A tyrosine on a strand of the target, the small ribosomal subunit protein bS16 of Clostridioides difficile, lay within the binding site, accompanied by a second tyrosine, several aliphatic side chains and many lysines and arginines. The binder was a nanobody. Every structure and binding effect described here was predicted by computation, not measured.

Target sequence: MAVKIRLKRMGANKKPFYRIVVADSRAPRDGKFIEEIGYYNPISEPKQVRINDEKAIKWLATGAQPTEVVKKLLVKNGVIEKFEASKQAK

Starting nanobody: QVQLVESGGGSVQAGGSLRLSCVASGDTVFLLAYGWFRQAPGKEREGVAALDRVDERTYYADSVKGRFTVSLDNAKNTVYLQMNSLKPEDTALYYCAANEATYDDHFLPSNYKYWGQGTQVTVSA

Predicted starting complex, target first:
């Protein structure tokens, strides 16, 4: 089963807001998802990104594939660094 | 802030190809939508191709489908428009556009906050 981490748009009109979700890659992009791991508000000042690091790292460890935009958000928020550190064992 | 700079325009005979580039710089991690628009003399600006990073789809105007391809090099923050089988009616000033959110109408110019200066494409018969 292929699992992706992708953005899901909320508030489709004038006030876009995005959930960061884990979903089966075969699911419709606007359909059901397995778990929400954060959100992104592009119109706030400053822009708001919230990511549950523990959930994100768990799904990354299972081989979930972030979209390119989600990958950039995970890098910017330090999640990829934490994930790589967790693989090298403490 | 985001800056967009187009390049790759020029003159070509009908049937030819050109590849336009649009380099995005600045705070580009938040760009979720890219679009290519064009404006011929005496006409309104029209959408040509768009790339939505949320649904990971590309969109094309009917007049260019099958001939134009939009793509993104994430590492270089560069959007491309590959234009094949060019026709004289493709002659226009081509603009790159981008936005920090996605909307349903991919070809509505007011949905894009950032714009480049444009690059001229001229297709002779």
């Amino acid at each position: 089963m292929a699992v992706k981490i992708r953005l899901k748009r909320m508030g489709a009109n004038k006030k876009p807001f995005y959930r960061i979700v884990v979903a089966d890659s075969r699911a419709p992009r606007d359909g059901k998802f397995i778990e929400e791991i954060g959100y992104y508000n592009p119109i706030s000042e400053p822009k708001q990104v919230r990511i549950n690091d523990e959930k994100a790292i768990k799904w990354l460890a299972t081989g979930a594939q972030p979209t390119e935009v989600v990958k950039k958000l995970l890098v910017k928020n330090g999640v990829i660094e934490k994930f790589e550190a967790s693989k090298q064992a403490k | 802030q985001v800056q967009l700079v187009e390049s790759g325009g020029g003159s070509v005979q009908a049937g030819g190809s050109l590849r336009l580039s649009c380099v995005a710089s600045g705070d580009t991690v938040f760009l979720l939508a890219y679009g290519w628009f064009r404006q011929a003399p005496g006409k309104e600006r029209e959408g040509v191709a768009a790339l939505d990073r949320v649904d990971e789809r590309t969109y094309y105007a009917d007049s260019v489908k099958g001939r134009f391809t939009v793509s993104l090099d994430n590492a270089k923050n560069t959007v491309y428009l590959q234009m094949n089988s060019l026709k004289p009616e493709d002659t226009a000033l081509y603009y790159c556009a981008a936005n920090e959110a996605t909307y349903d109408d991919h070809f509505l110019p007011s949905n894009y906050k950032y714009w480049g200066q444009g690059t001229q494409v001229t297709v002779s018969a």

Residues are numbered sequentially along each chain, not by an antibody scheme. Substituted residues always belong to the nanobody, and the residues they touch to the target. Each design was compared with the template, the best design up to that point.

The first design combined R53E and E100R. In CDR2, Arg53 had rested on the target's Val69, near the like charge of Lys72; in CDR3, Glu100 had formed a salt bridge with Lys47. The modelled interaction was essentially unchanged, and the template was kept. Glu53 hardly reached its neighbours, while Arg100 lay against the positive Lys47. One repulsion may have been traded for another.

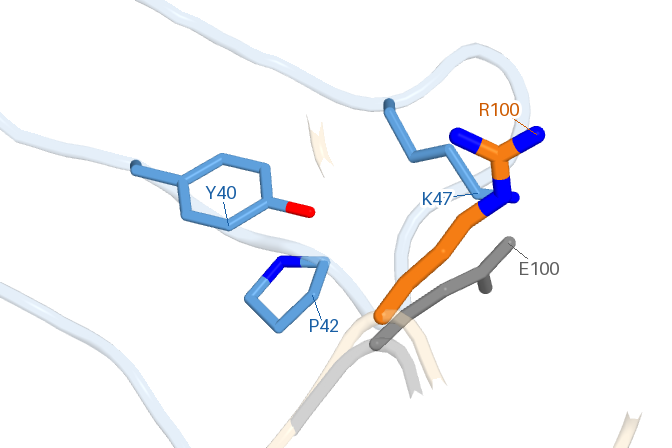
E100R beside the target's Tyr40, Pro42 and Lys47, with the old side chain gray, the new one orange and target residues blue. Dashes in these pictures mark polar contacts in a single prediction; the text goes by what most predictions agree on, which may be fewer bonds.

V29K and L32I altered CDR1, where Val29 had lain against the target's Lys72 and Lys76, and Leu32 among Leu7, Tyr18, Tyr40 and Val69. The design was predicted to bind far worse and could not be placed reliably. Lysine would have faced like charges, and isoleucine's branch may have fitted the hydrophobic patch poorly.

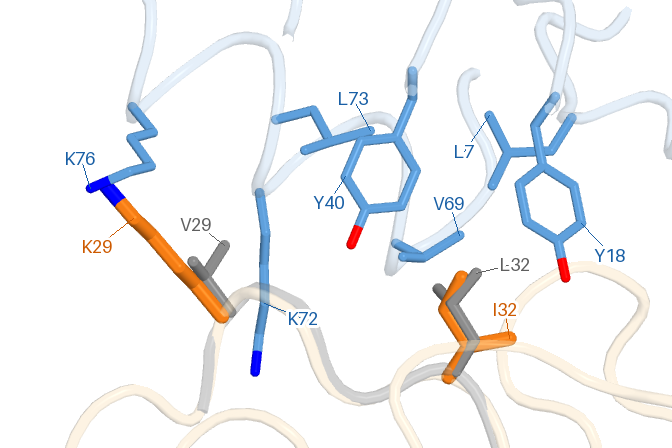
L32I and V29K, laid onto the template's pose, near the target's Tyr18, Val69, Lys72 and Lys76.

F30L was paired with L32H. Phe30 had touched the target's Tyr40, Lys47, Leu73 and Lys76, hydrogen bonding to Tyr40 through the backbone, while Leu32 occupied the adjoining patch. The modelled interaction became much weaker, with no dependable pose. A smaller side chain at 30 and a more polar one at 32 plausibly eroded the hydrophobic packing.

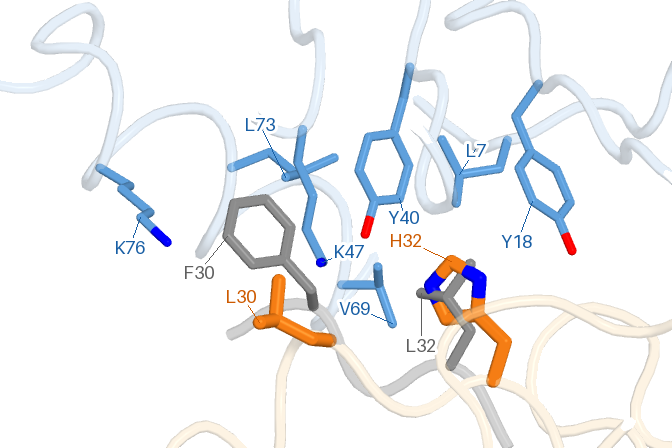
L32H and F30L among the target's Leu7, Tyr18, Tyr40 and Leu73.

Next came D55E and K113A. Asp55 had made a backbone hydrogen bond with the target's Arg29, whereas Lys113 had no steady partner. This design was predicted to bind better and became the template. Glu55 formed a salt bridge with Arg29, presumably through its longer reach, though removing a positive charge opposite a basic target may also have helped.

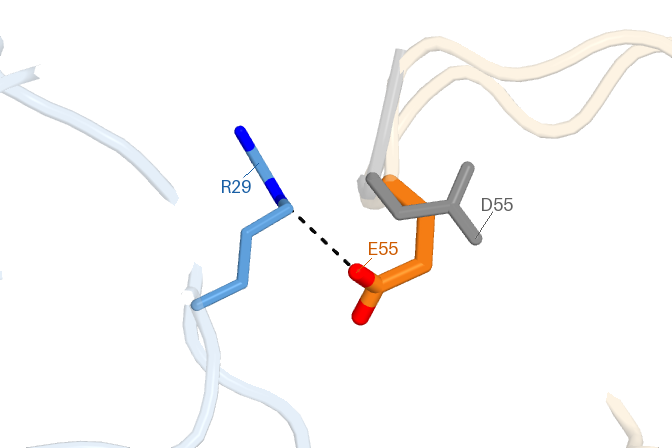
D55E beside the target's Arg29.

R53L, E56D and Y103K were introduced together. Arg53 had contacted the target's Val69; Glu56 had paired with Lys4 and Arg29 and touched Thr67; Tyr103 had covered Asn13, Lys14 and Pro16. By the model, binding was far less likely, and no convincing arrangement emerged. Replacing a ring with a positive charge near Lys14 was one possible cause.

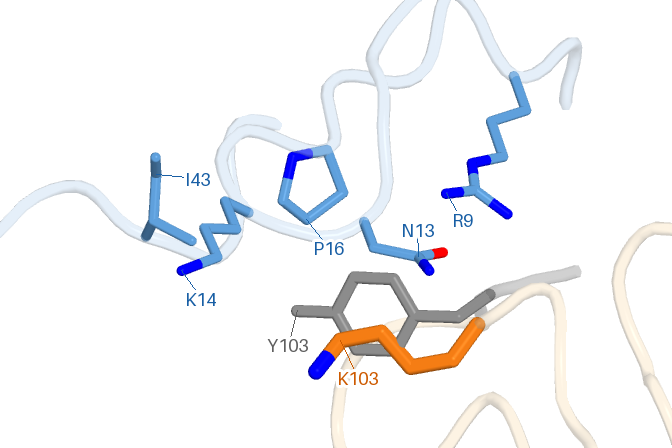
Y103K near the target's Arg9, Asn13, Lys14 and Pro16.

Another design carried V54Y, E55K and Y103F. Val54 had packed against the target's Leu7 and Tyr18, with a backbone hydrogen bond to Arg29. Glu55 had paired with that arginine, and Tyr103 lay along the Asn13 to Pro16 loop. The substitutions were predicted to destabilize the complex severely, leaving its geometry uncertain. Crowding at 54 and repulsion at 55 seemed likelier causes than the lost hydroxyl at 103.

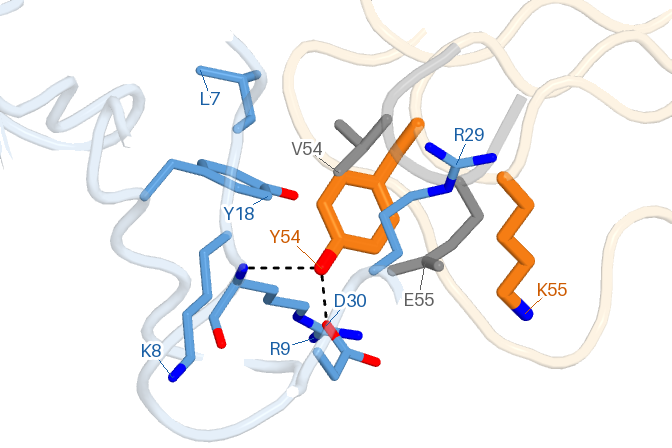
V54Y and E55K near the target's Leu7, Tyr18 and Arg29.

F30K, L32Y and R53K replaced the two CDR1 residues flanking the target's Tyr40 and the arginine on Val69. Predicted binding was much worse, and the nanobody found no reliable position. Lys30 would have sat between the target's Lys47 and Lys76, and tyrosine may have been too bulky at 32.

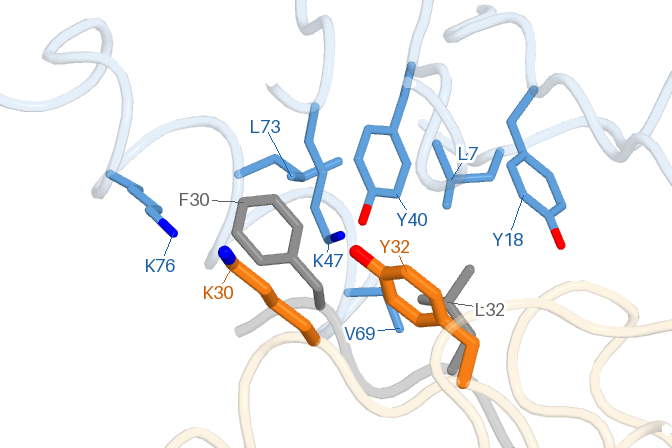
L32Y and F30K among the target's Tyr18, Tyr40, Lys47 and Lys76.

R53K was then combined with E100S, changing the contact with the target's Val69 and the salt bridge partner of Lys47. The modelled interaction weakened. Lys53 remained close to the positive Lys72. Ser100 gained a backbone hydrogen bond to Tyr40 but could not pair with Lys47, and Glu55 lost its bridge to Arg29. Charge pairs were thus given up without relieving the repulsion, which may explain the decline.

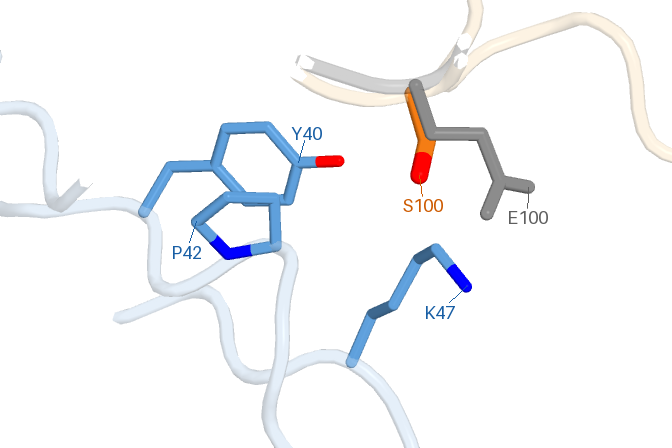
E100S beside the target's Tyr40, Pro42 and Lys47.

The same Val69 and Lys47 contacts were varied by R53L and E100D, along with N99D at a position lacking steady contact. The set was predicted to stabilize the complex and was carried forward. Leu53 kept the packing on Val69 without a charge near Lys72. Asp100 retained the Lys47 bridge and added a backbone hydrogen bond to Tyr40, and the nanobody's Ala101 reached Pro42, although Glu55 lost its salt bridge. A more negative binder probably suited this basic surface, but no single substitution could be credited.

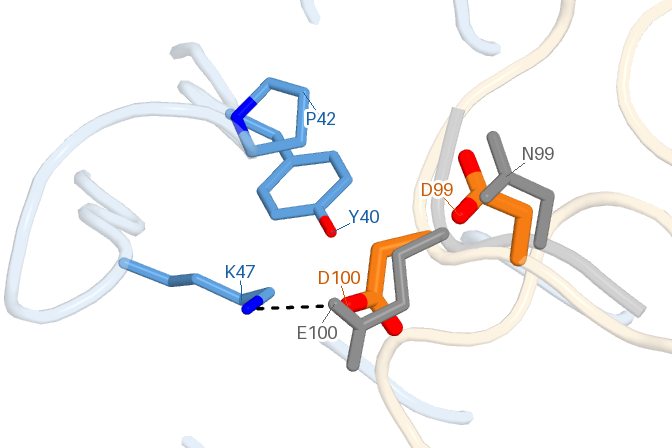
E100D and N99D near the target's Tyr40, Pro42 and Lys47.

V54F and T102R both bordered the target's Tyr18, against which Val54 had packed and to which Thr102 had hydrogen bonded. The design was far less likely to bind, by the model, and yielded no trustworthy pose. Both replacements were larger, suggesting crowding, and arginine also brought positive charge toward the target's Arg9 and Arg29.

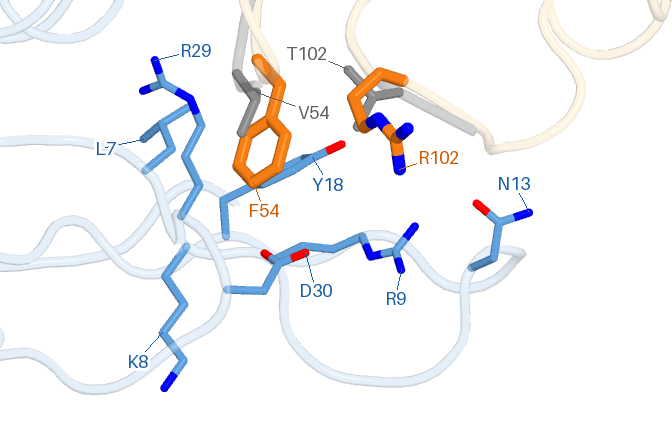
V54F and T102R near the target's Leu7, Arg9, Tyr18 and Arg29.

L32I returned alongside Y103R, affecting the leucine on the hydrophobic patch and the tyrosine on the target's Pro16. Binding was predicted to be worse. Ile32 kept Tyr18 and Val69 but lost Leu7 and Tyr40, and Arg103 touched Asn13 instead of Pro16. Leucine's shape apparently covered the patch more fully, though either substitution could have been responsible.

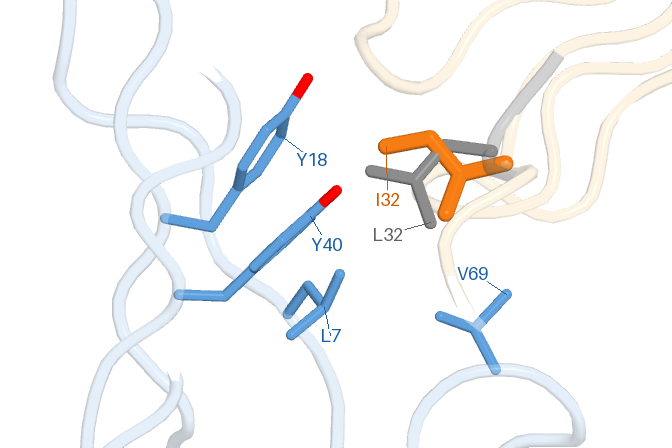
L32I among the target's Leu7, Tyr18, Tyr40 and Val69.

In the design with L31M, E55D and Y103V, the outgoing residues had respectively grazed the target's Val69, made a backbone hydrogen bond with Arg29 and rested on Pro16. The modelled interaction grew weaker. Met31 remained marginal, Asp55 merely leaned on Arg29, and Val103 only brushed Tyr18. The nanobody's Glu56 also lost its Arg29 bridge. The shorter side chains at 55 and 103 probably reached their partners less well.

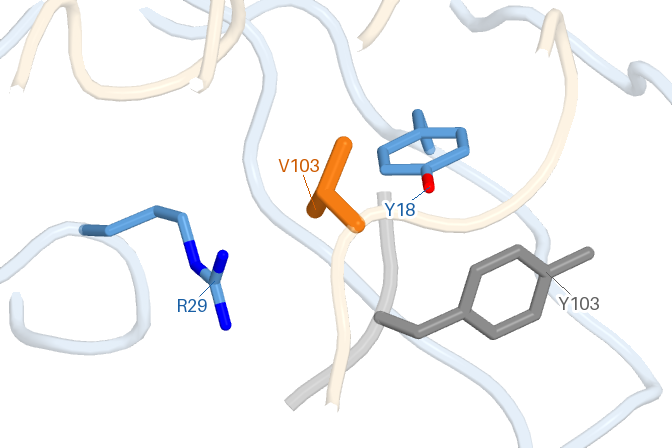
Y103V near the target's Tyr18 and Arg29, with the template laid onto the new pose.

E55D and D100E exchanged the lengths of two acids, one hydrogen bonded to the target's Arg29 and the other engaged with Tyr40 and Lys47. The exchange was predicted to destabilize the complex. Glu100 preserved its predecessor's contacts, whereas Asp55 lost the hydrogen bond. This pointed to position 55, without excluding a subtler cost at 100.

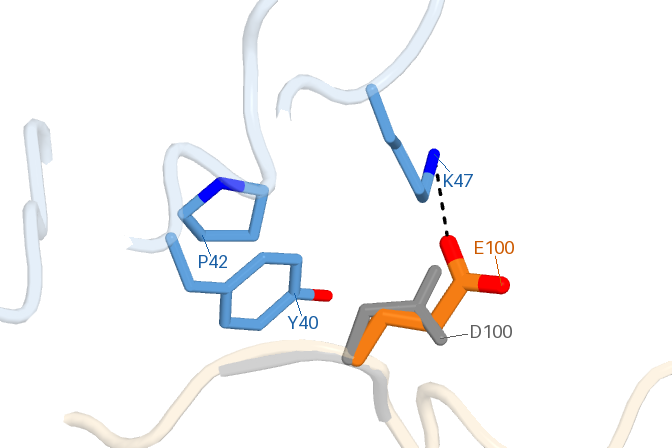
D100E beside the target's Tyr40, Pro42 and Lys47.

V54S and T102D replaced the valine on the target's Leu7 and Tyr18 and the threonine hydrogen bonded to Tyr18. The design was predicted to bind far worse. Ser54 and Asp102 both made polar contacts with Arg29, but Ser54 no longer packed on Tyr18, Asp102 retained only backbone hydrogen bonds to Arg9 and Tyr18, and Glu56 lost its bridge. Even a new salt bridge apparently could not repay the disruption around Tyr18.

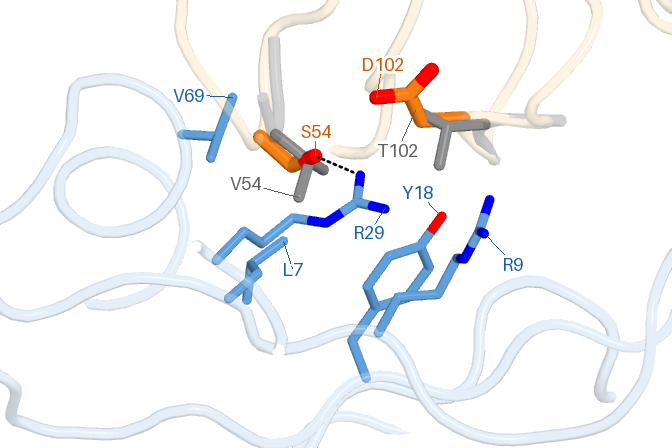
T102D and V54S near the target's Leu7, Arg9, Tyr18 and Arg29.

L32G, V54I and D104G were applied together. Leu32 and Val54 had shared the target's Leu7 and Tyr18, and Asp104 had formed a salt bridge with Arg9. The modelled interaction weakened sharply, and no pose was credible. Removing the side chain at 32 would have uncovered much of the patch, perhaps the greatest cost of the three.

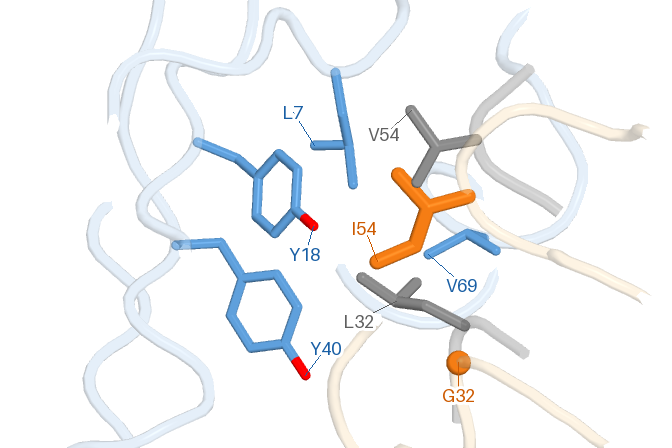
V54I and L32G among the target's Leu7, Tyr18, Tyr40 and Val69.

E56I and D104L replaced the acids paired with the target's Arg29 and Arg9, respectively. By the model, this design was more likely to bind, and it became the template. Ile56 had no steady contact, Leu104 packed against Asn13, and Glu55 regained its salt bridge with Arg29. The neighbouring acids may have competed for that arginine, but the contacts explained the gain only partly.

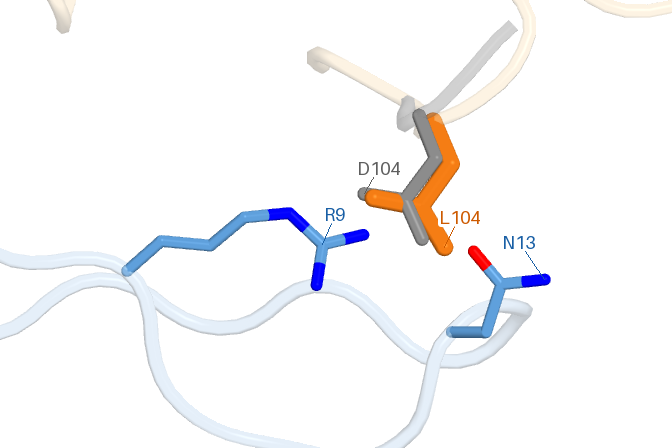
D104L beside the target's Arg9 and Asn13.

E55K and A101L changed the glutamate paired with the target's Arg29 and the alanine nestled against Pro16 and Pro42. Predicted binding was far worse, with no reliable placement. Lysine would have turned attraction into repulsion, and leucine may have been too large for the space by the prolines.

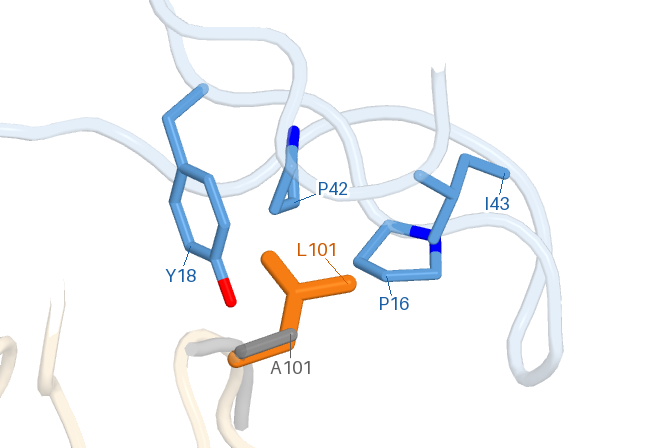
A101L, laid onto the template's pose, near the target's Pro16, Tyr18, Pro42 and Ile43.

The best design overall therefore carried R53L, D55E, E56I, N99D, E100D, D104L and K113A. It was predicted to bind far better than the starting nanobody, although confidence in its modelled interface was only moderate.

Final nanobody: QVQLVESGGGSVQAGGSLRLSCVASGDTVFLLAYGWFRQAPGKEREGVAALDLVEIRTYYADSVKGRFTVSLDNAKNTVYLQMNSLKPEDTALYYCAADDATYLDHFLPSNYAYWGQGTQVTVSA

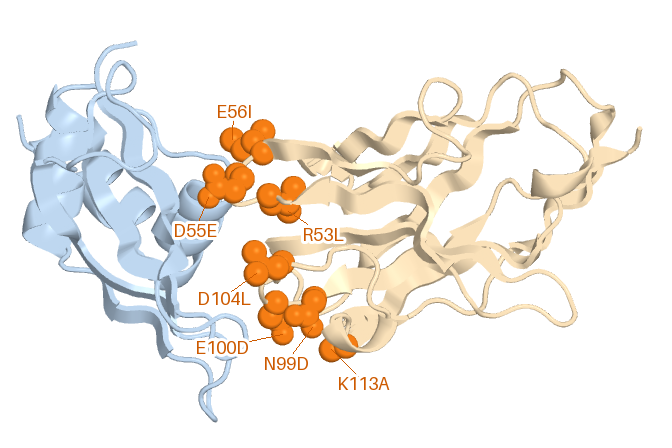
The final complex, with the target pale blue, the nanobody pale orange and side chains differing from the start shown as orange spheres.

The predictions favored a closely fitted hydrophobic centre: the nanobody's Phe30 against the target's Tyr40 and Leu73, Leu32 and Val54 over Leu7 and Tyr18, and Leu53 on Val69. They also favored keeping Val29 by the target's helical lysines, a small Ala101 at the prolines, Thr102 hydrogen bonded to Tyr18, and Tyr103 on Pro16. At the basic rim, the preferred acids were glutamate at 55 for Arg29 and aspartate at 100 for Lys47, while those at 56 and 104 could give way to aliphatic residues. Because substitutions always came in groups, these preferences remained inferences. The model generally disfavored designs that resized or added polarity to the central side chains, or that placed positive charge at 29, 30, 55, 102 or 103.